# Changing a minibinder against a DUF2744 domain protein

The binder covered a surface of the DUF2744 domain-containing protein from Antrihabitans stalagmiti made up chiefly of helices near the end of the chain and loops near its beginning. All structures and outcomes described here came from computational prediction of the interface, and none was measured.

Target sequence: MMAAEDKGLPVRELCNLDDPEEMFLWALLGLDDVNGAQVMVSFDHLRTISKRIFEVGGRLVADPVIKYRPPIAAPLTPFDGHGSWVSVDEPDPERDPLSETLAQMKPHVLKAVVDRTREEHPEWWD

Starting sequence of the 93-residue minibinder: SFEYLIDVFQLLALARVYLDIAMAETDPVKKRKALEILKIALTLAKEVIEAKIASDDPDDTPEEKAMIVHNGKQGARQMQSLIDVVEKKLRAL

Folding the sequences together gives this model.
Amino acid sequence: MMAAEDKGLPVRELCNLDDPEEMFLWALLGLDDVNGAQVMVSFDHLRTISKRIFEVGGRLVADPVIKYRPPIAAPLTPFDGHGSWVSVDEPDPERDPLSETLAQMKPHVLKAVVDRTREEHPEWWD
Amino acid sequence: SFEYLIDVFQLLALARVYLDIAMAETDPVKKRKALEILKIALTLAKEVIEAKIASDDPDDTPEEKAMIVHNGKQGARQMQSLIDVVEKKLRAL
Repeated sequence: MMAAEDKGLPVRELCNLDDPEEMFLWALLGLDDVNGAQVMVSFDHLRTISKRIFEVGGRLVADPVIKYRPPIAAPLTPFDGHGSWVSVDEPDPERDPLSETLAQMKPHVLKAVVDRTREEHPEWWD
Repeated sequence: SFEYLIDVFQLLALARVYLDIAMAETDPVKKRKALEILKIALTLAKEVIEAKIASDDPDDTPEEKAMIVHNGKQGARQMQSLIDVVEKKLRAL
């Protein structure tokens, strides 16, 4: 089951768009079924689907017409909090997503992030 | 138990925020910092998954443990693939 990965990052910018297995991978993450439940397909299957689309001639030739909208609130359970795909024409909500995310992070998670930044980038803390 | 996924999801939410910050940023110094924080969030998410795989939670049934290990290995590979892409972006700055 790929639940954490499917809920996380439908992230075109992080895919290698010259790799047939990744060209469409970002578009296949985070899908919902007709009832709103997340479609649970393994990462390997999604790469195979992307490759098949490429092999039948699929290419990225135009800007996307839908965009990912993150969930309104941080996950409350492991199965909450996936976002949605909306039209690029829909206005983004007025939000401060960094402040909202930080306010809902558990203290030990935030501490882990801060501690790792101190370890790897001590120059940021001068 | 699946409580570790809350930590993973919070780290992924932070990662998405810093991805959006990095994509919008034009100053290469600020963009580098955003990409580095993104990489840290993804790395920590991978580490949480790996720690759960390595743990021996007595409340998990053998079937639950097998699912955690199978799904966790897939998730850790996906985190590493994303980390590799972020590292390529950092080198390109």

The binder's first helix laid Leu11, Leu14, Val17 and Tyr18 along a largely nonpolar strip that included target Leu98, Met105 and Val109. Its second helix covered the stretch from target Ala112 to Trp124, while its third reached target Leu14 and Phe43.

Each candidate was compared with its parent, the best design up to that point. Residues below belong to the binder unless assigned to the target.

## L5D and L38M

Predicted engagement of the target by the L5D, L38M candidate persisted essentially unchanged, and the parent was kept. Neither position, in the first and second helices respectively, held a steady contact before or after. The binder settled somewhat differently, but with no evident cost.

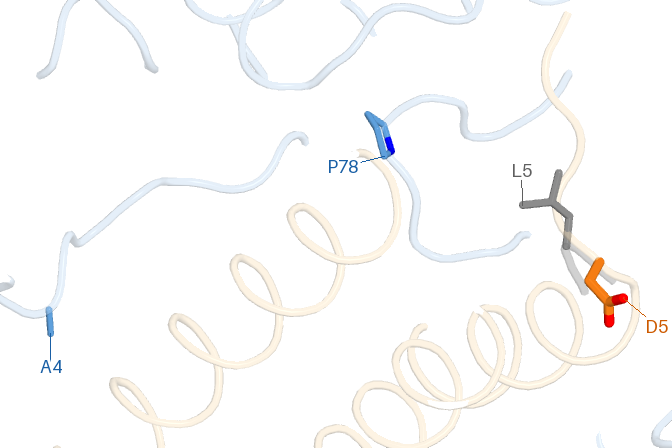
L5D near target Ala4 and Pro78, with the old side chain gray, the new one orange and target residues blue. Dashes in these pictures mark polar contacts in a single prediction; some don't hold up in repeat predictions, and the text doesn't count them.

## E36A and I40G

Between the parent and the E36A, I40G candidate, the better predicted binder was the parent, by a wide margin. In the second helix, Ala36 still touched target His121 and Trp124, but Gly40 lost the contacts isoleucine had made with target Arg116 and Thr117, and the binder moved. Glycine removes nonpolar surface and destabilizes helices, making it the likelier cause, although neither change was tested alone.

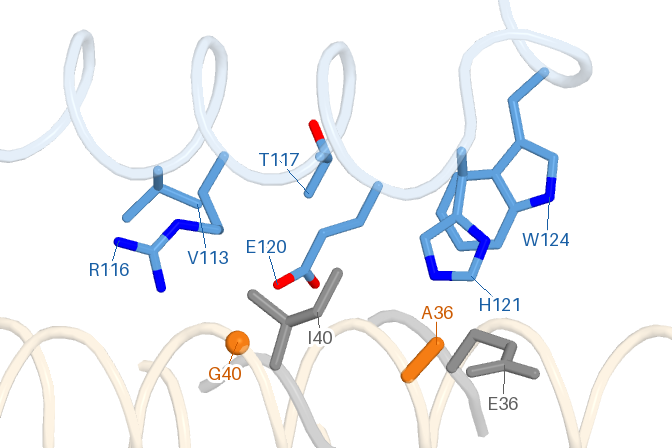
E36A and I40G beside target Arg116, Thr117, His121 and Trp124.

## L82Q

With L82Q, predicted binding went up, and this candidate became the parent. Leu82, in the third helix, had only grazed target Leu9, whereas glutamine rested against target Leu14. Elsewhere, Arg16 reached target Val11, and Gln74 formed a hydrogen bond to the backbone of target Asp44. A polar amide may have suited this loop, with its accessible backbone, better than a branched hydrocarbon.

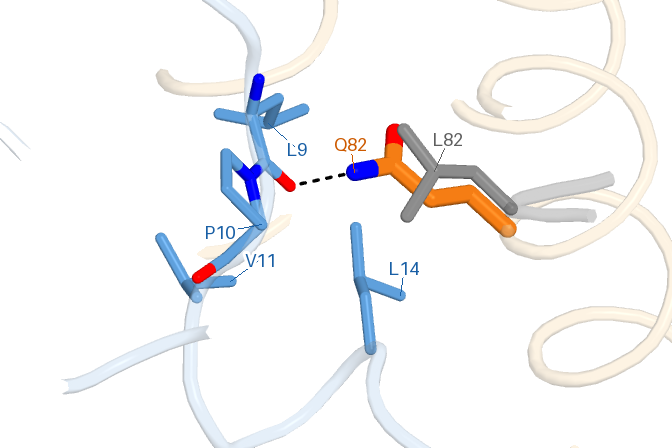
L82Q beside target Leu9, Pro10, Val11 and Leu14.

## K33Y and Q74D

With the parent as the baseline, K33Y and Q74D kept predicted affinity about level and were not retained. Tyr33 lay against target Trp124, as lysine had. In the third helix, Asp74 accepted hydrogen bonds from the backbone of target Phe43 and Asp44, but brought its negative charge close to that of the latter. Attraction and repulsion may have cancelled.

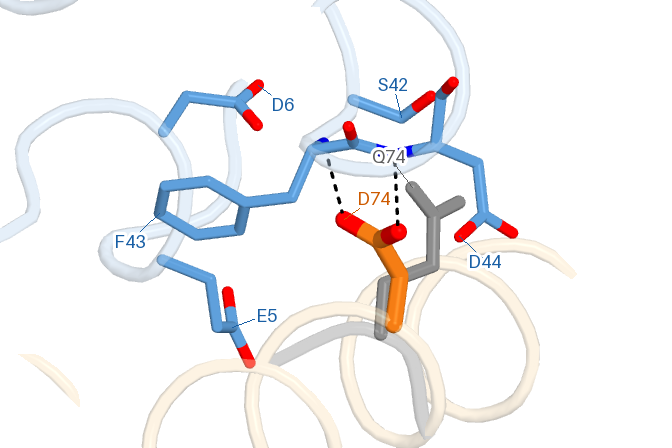
Q74D beside target Ser42, Phe43 and Asp44.

## E36R and N71R

The candidate carrying E36R and N71R was predicted to bind about as well as the parent, which stayed. Arg36 preserved the contacts with target His121 and Trp124 despite the charge reversal. In the third helix, position 71 moved from target Met1 to Met2 and gained a salt bridge with target Glu5. Any benefit may have been offset as Arg16 and Leu19 lost target Val11.

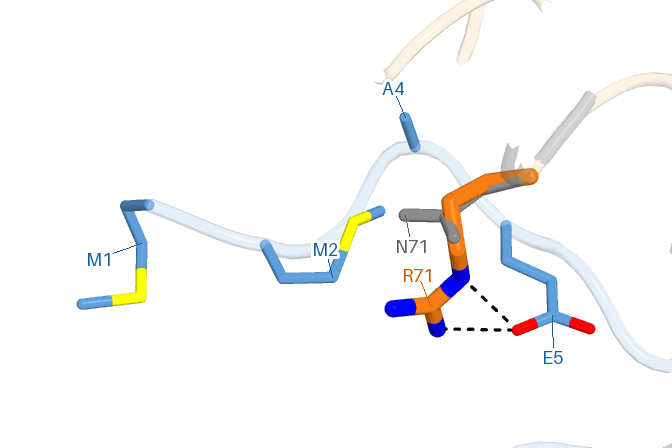
N71R beside target Met1, Met2 and Glu5.

## L44I

In this binder, L44I did not appreciably alter predicted binding and was set aside. Both isomers, projecting from the second helix, lay against target Ala112, Val113 and Arg116. The site appeared to accept either branching pattern in a nonpolar side chain of this size.

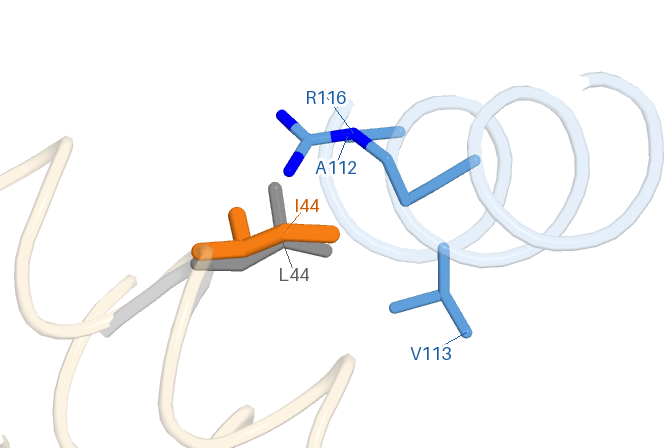
L44I beside target Ala112, Val113 and Arg116.

## F2M and F9D

Predicted engagement of the target intensified with F2M and F9D, and both were carried forward. Near the binder's amino terminus, Met2 settled against target Met1, which phenylalanine had only brushed. In the first helix, Phe9 had lain on target Pro75 and Pro78; aspartate instead met target Leu76 and Thr77 and formed a salt bridge with target Lys7. Leu5, Val8 and Leu12 also gathered around that lysine, whose long hydrocarbon stem offers nonpolar surface. This closer fit plausibly helped, but the two changes could not be credited separately.

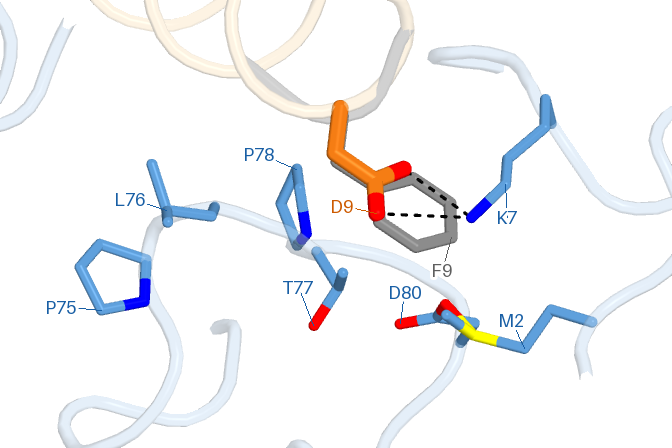
F9D beside target Lys7, Pro75, Leu76, Thr77 and Pro78.

## T43E

Neither the parent nor the T43E candidate was clearly the better predicted binder, so threonine stayed. Thr43, in the second helix, had just skimmed target Arg116. Glutamate formed no salt bridge with it and instead approached the like-charged target Glu120, apparently with little penalty at this peripheral position.

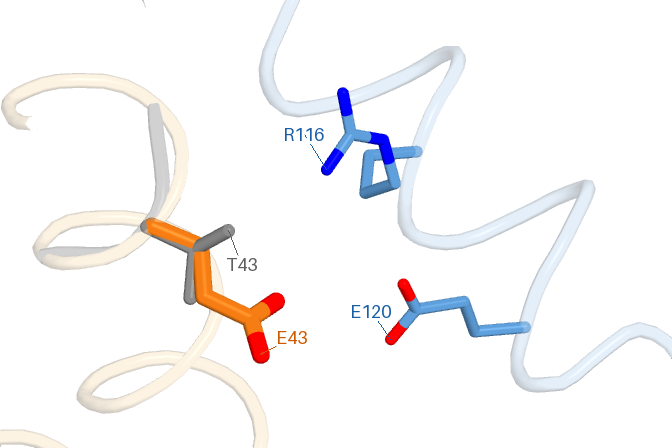
T43E beside target Arg116 and Glu120.

## D7Y and D9S

With D7Y and D9S, predicted binding stayed put, and the parent remained. Tyr7 kept aspartate's contacts with target His108 and Val109, though not its hydrogen bond to the histidine. Ser9 lost the salt bridge to target Lys7, and the surrounding nonpolar contacts with that lysine disappeared too. Either these interactions were dispensable or the larger tyrosine surface compensated for them.

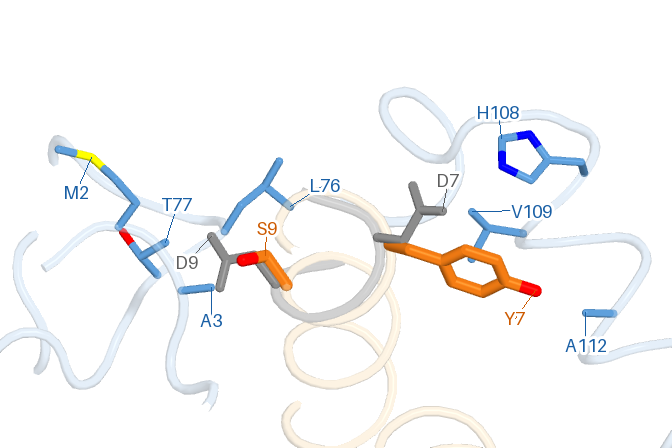
D7Y and D9S near target Leu76, Thr77, His108 and Val109.

## Q74N

Relative to the parent, Q74N left predicted affinity at baseline and was not kept. The shorter amide lost glutamine's hydrogen bond to target Asp44, while Ala13 picked up target Leu76. That bond probably contributed little, as is common when water can replace a polar partner.

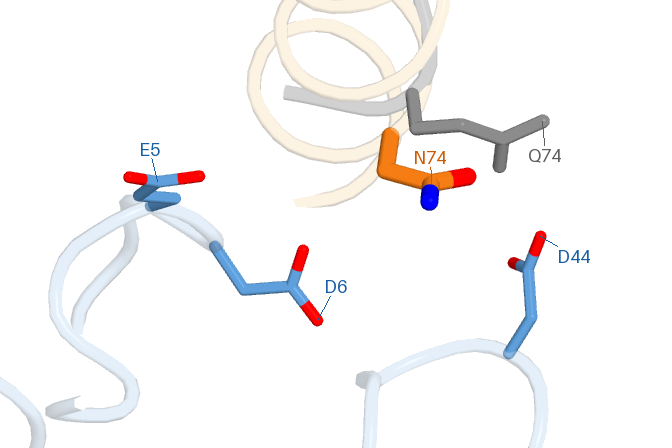
Q74N near target Glu5, Asp6 and Asp44.

## I49Q

The I49Q candidate was an about equally effective binder in the prediction and was passed over. Ile49, in the second helix, had no steady contact, and glutamine only brushed target Lys7. New contacts of Leu5 with target Glu5 and of Met67 with target Met2 brought no evident benefit.

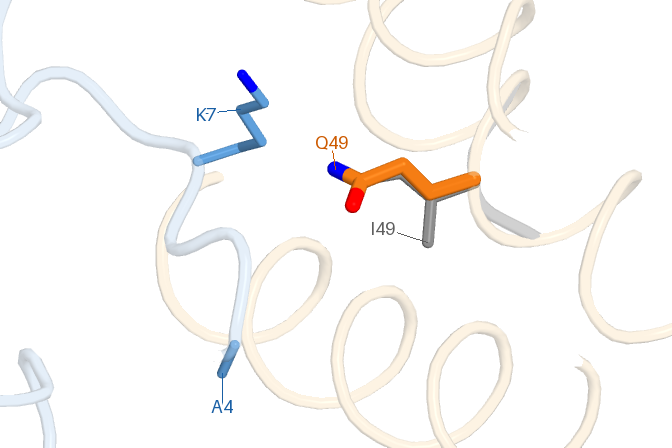
I49Q near target Ala4 and Lys7.

## M79H

M79H made little difference to modelled binding, and methionine was retained. Met79, in the third helix, had touched target Lys7 and Gly8; histidine kept only the lysine. Gln78 and Gln82 gained hydrogen bonds to the backbone of target Gly8, but Arg16 and Gln82 lost their packing against target Leu9, suggesting an even exchange.

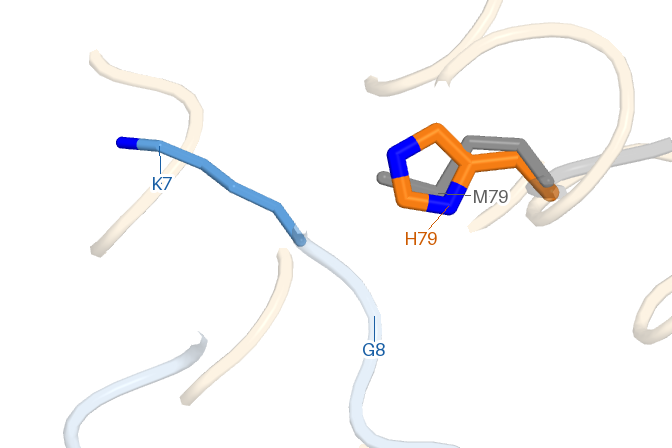
M79H beside target Lys7 and Gly8.

## A15S

Predicted engagement by the A15S candidate remained much the same, so the parent stood. Ala15, in the first helix, had lightly touched target Leu9, and serine made no steady contact. Polar and nonpolar contacts were rearranged around target Gly8 and Leu9, but the added hydroxyl seemed small enough to be accommodated.

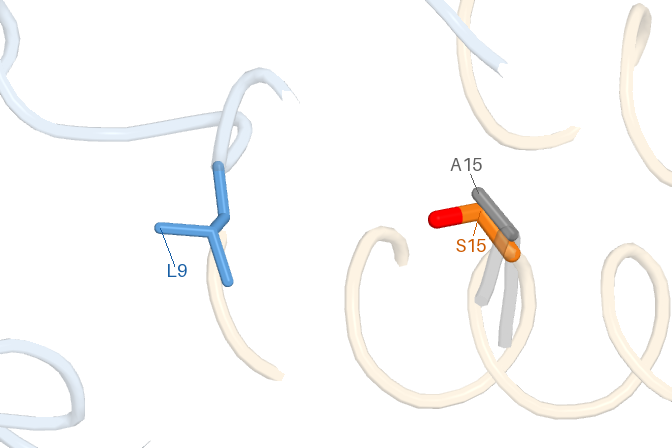
A15S near target Leu9.

## Q78F and Q82N

Of the parent and the Q78F, Q82N candidate, the better predicted binder was the candidate, which became the new parent. Gln78 had touched target Phe43 and hydrogen-bonded to target Arg47. Phenylalanine gave up that bond but nestled among target Gly8, Leu9, Pro10, Cys15, Glu22, Leu25 and Phe43, a largely nonpolar pocket well suited to an aromatic ring.

One turn along the third helix, Gln82 had by now been hydrogen-bonding to the backbone of target Leu9. The shorter asparagine bonded to the backbone of both target Leu9 and Leu14. Pocket filling and backbone pairing could each have contributed.

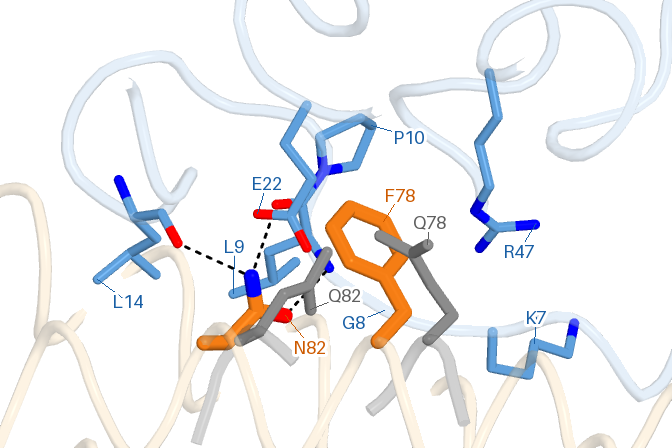
Q78F and Q82N beside target Gly8, Leu9, Pro10, Leu14, Glu22 and Arg47.

## D9Y and F78Q

With D9Y and F78Q, predicted binding went down, and both were rejected. Tyr9 exchanged the salt bridge to target Lys7 for contact with target Leu76. Gln78 hydrogen-bonded to target Glu22 and Arg47 but lost the ring's contacts with target Leu9, Leu25 and Phe43. Polar bonds probably compensated poorly for the vacated pocket, although the change at position 9 may have shared the blame.

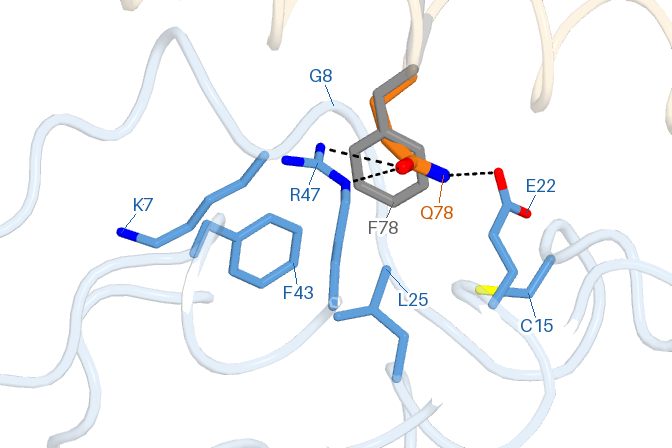
F78Q beside target Gly8, Glu22, Leu25, Phe43 and Arg47.

## V17M

Against the parent's baseline, V17M sharply lowered predicted affinity and was discarded. Val17, in the first helix, had fitted against target Pro97 and Leu98. Methionine kept both and reached target Thr101, but the binder shifted, with Leu14 losing that same threonine and Leu19 losing target Glu13. The longer side chain seemed to crowd a site that valine already filled.

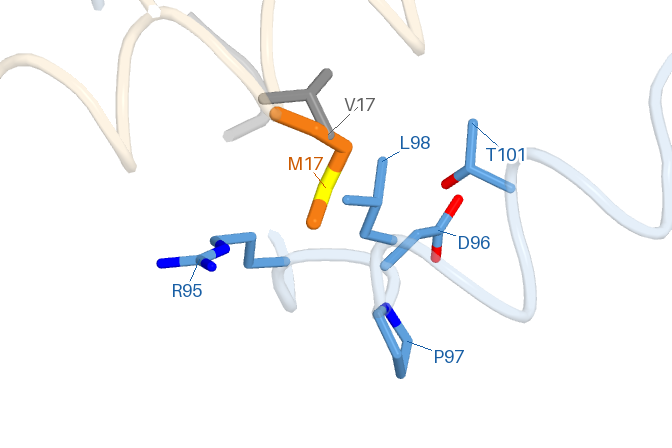
V17M beside target Pro97, Leu98 and Thr101.

## A15F

The A15F candidate was predicted to be a far weaker binder than the parent, which was kept. Where alanine had grazed target Leu9, phenylalanine found no steady contact. The binder was displaced, and Leu5, Val8 and Leu12 lost contacts with the target's amino-terminal loop. Since serine had been tolerated, bulk was the likely problem, either at the interface or between the binder's own helices.

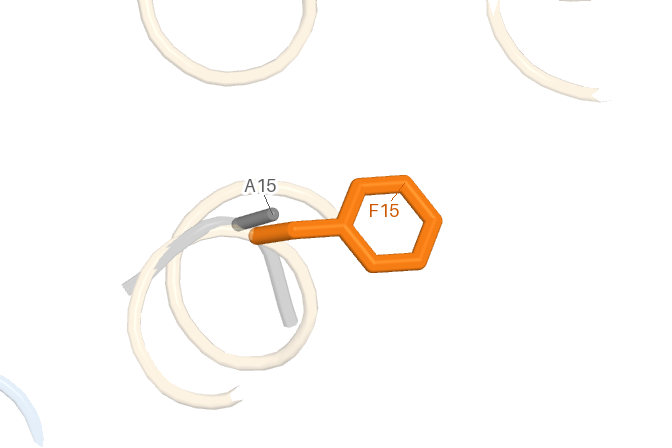
A15F, with the old binder overlaid on the new pose and no target residue close enough to draw.

## F78V

In this binder, F78V reduced predicted binding and was not adopted. Valine made no steady contact with the pocket that phenylalanine had occupied, and Leu12 and Leu42 also lost target Leu9. This single change isolated the contribution of Phe78 and suggested that nonpolar character was insufficient without the size to reach into the pocket.

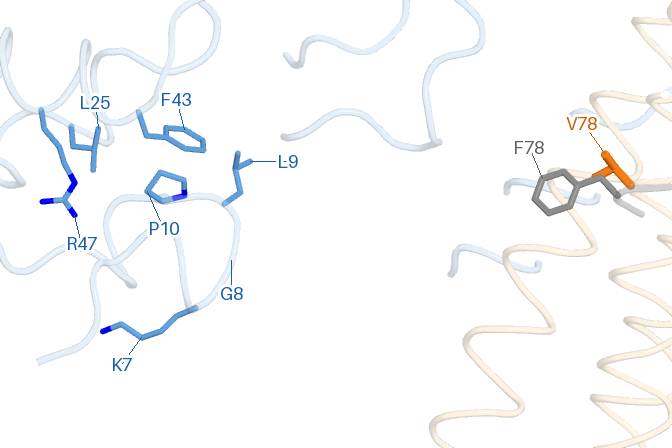
F78V near target Leu9, Pro10, Leu25 and Phe43.

## D7P and D9N

Predicted engagement of the target waned with D7P and D9N, and the parent was retained. Pro7 still touched target Val109 but lost aspartate's salt bridge to target Lys106 and hydrogen bond to target His108. Asn9 traded the salt bridge with target Lys7 for a hydrogen bond to the backbone of target Leu76. Because tyrosine and serine had been tolerated together at these positions, lost charge alone was an unlikely explanation. Proline may have distorted the first helix, though it was not tested separately.

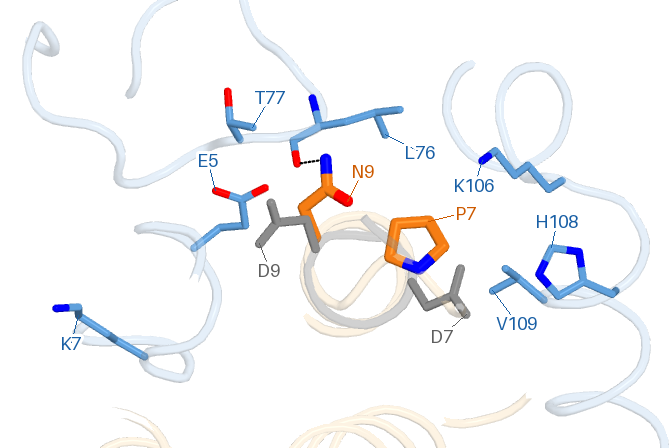
D7P and D9N near target Lys7, Leu76, Lys106, His108 and Val109.

## The resulting design

The best design overall was the Q78F, Q82N candidate, which differed from the start by F2M, F9D, Q78F and L82N. It was predicted to bind far better than the starting design, and its interface was modelled with confidence.

Final sequence: SMEYLIDVDQLLALARVYLDIAMAETDPVKKRKALEILKIALTLAKEVIEAKIASDDPDDTPEEKAMIVHNGKQGARFMQSNIDVVEKKLRAL

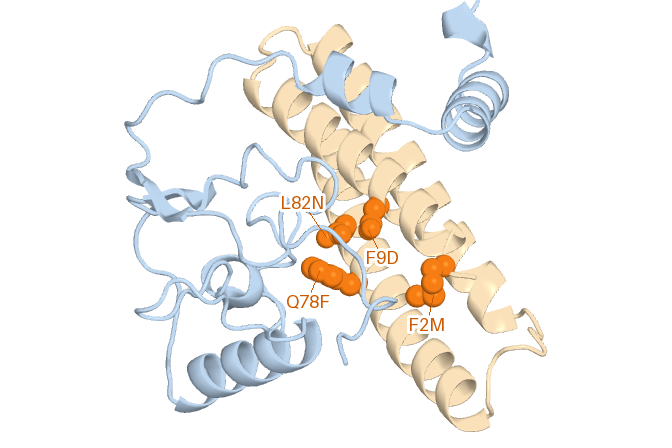
The whole final complex, with the target pale blue, the binder pale orange and side chains that differ from the start as orange spheres.

## What the target asked of a binder

The predictions favored a large aromatic side chain at binder position 78, filling the pocket beside target Leu9, Leu25 and Phe43, and an amide at position 82 facing the neighboring loop backbone. Along the target's helices, the favored designs kept Leu11 and Leu14, a compact valine at 17, isoleucine at 40, and leucine or isoleucine at 44. Position 15 needed to stay small.

Salt bridges from Asp7, Asp9 and Glu47 to target Lys106, Lys7 and Arg116, respectively, accompanied this packing, although the aspartates were replaceable in one combination. Extra polar contacts around positions 71 and 74 brought no clear predicted gain. The predictions argued against added bulk at 15 or 17, a small or polar residue at 78 and, less certainly because they came in paired changes, glycine at 40 or proline at 7.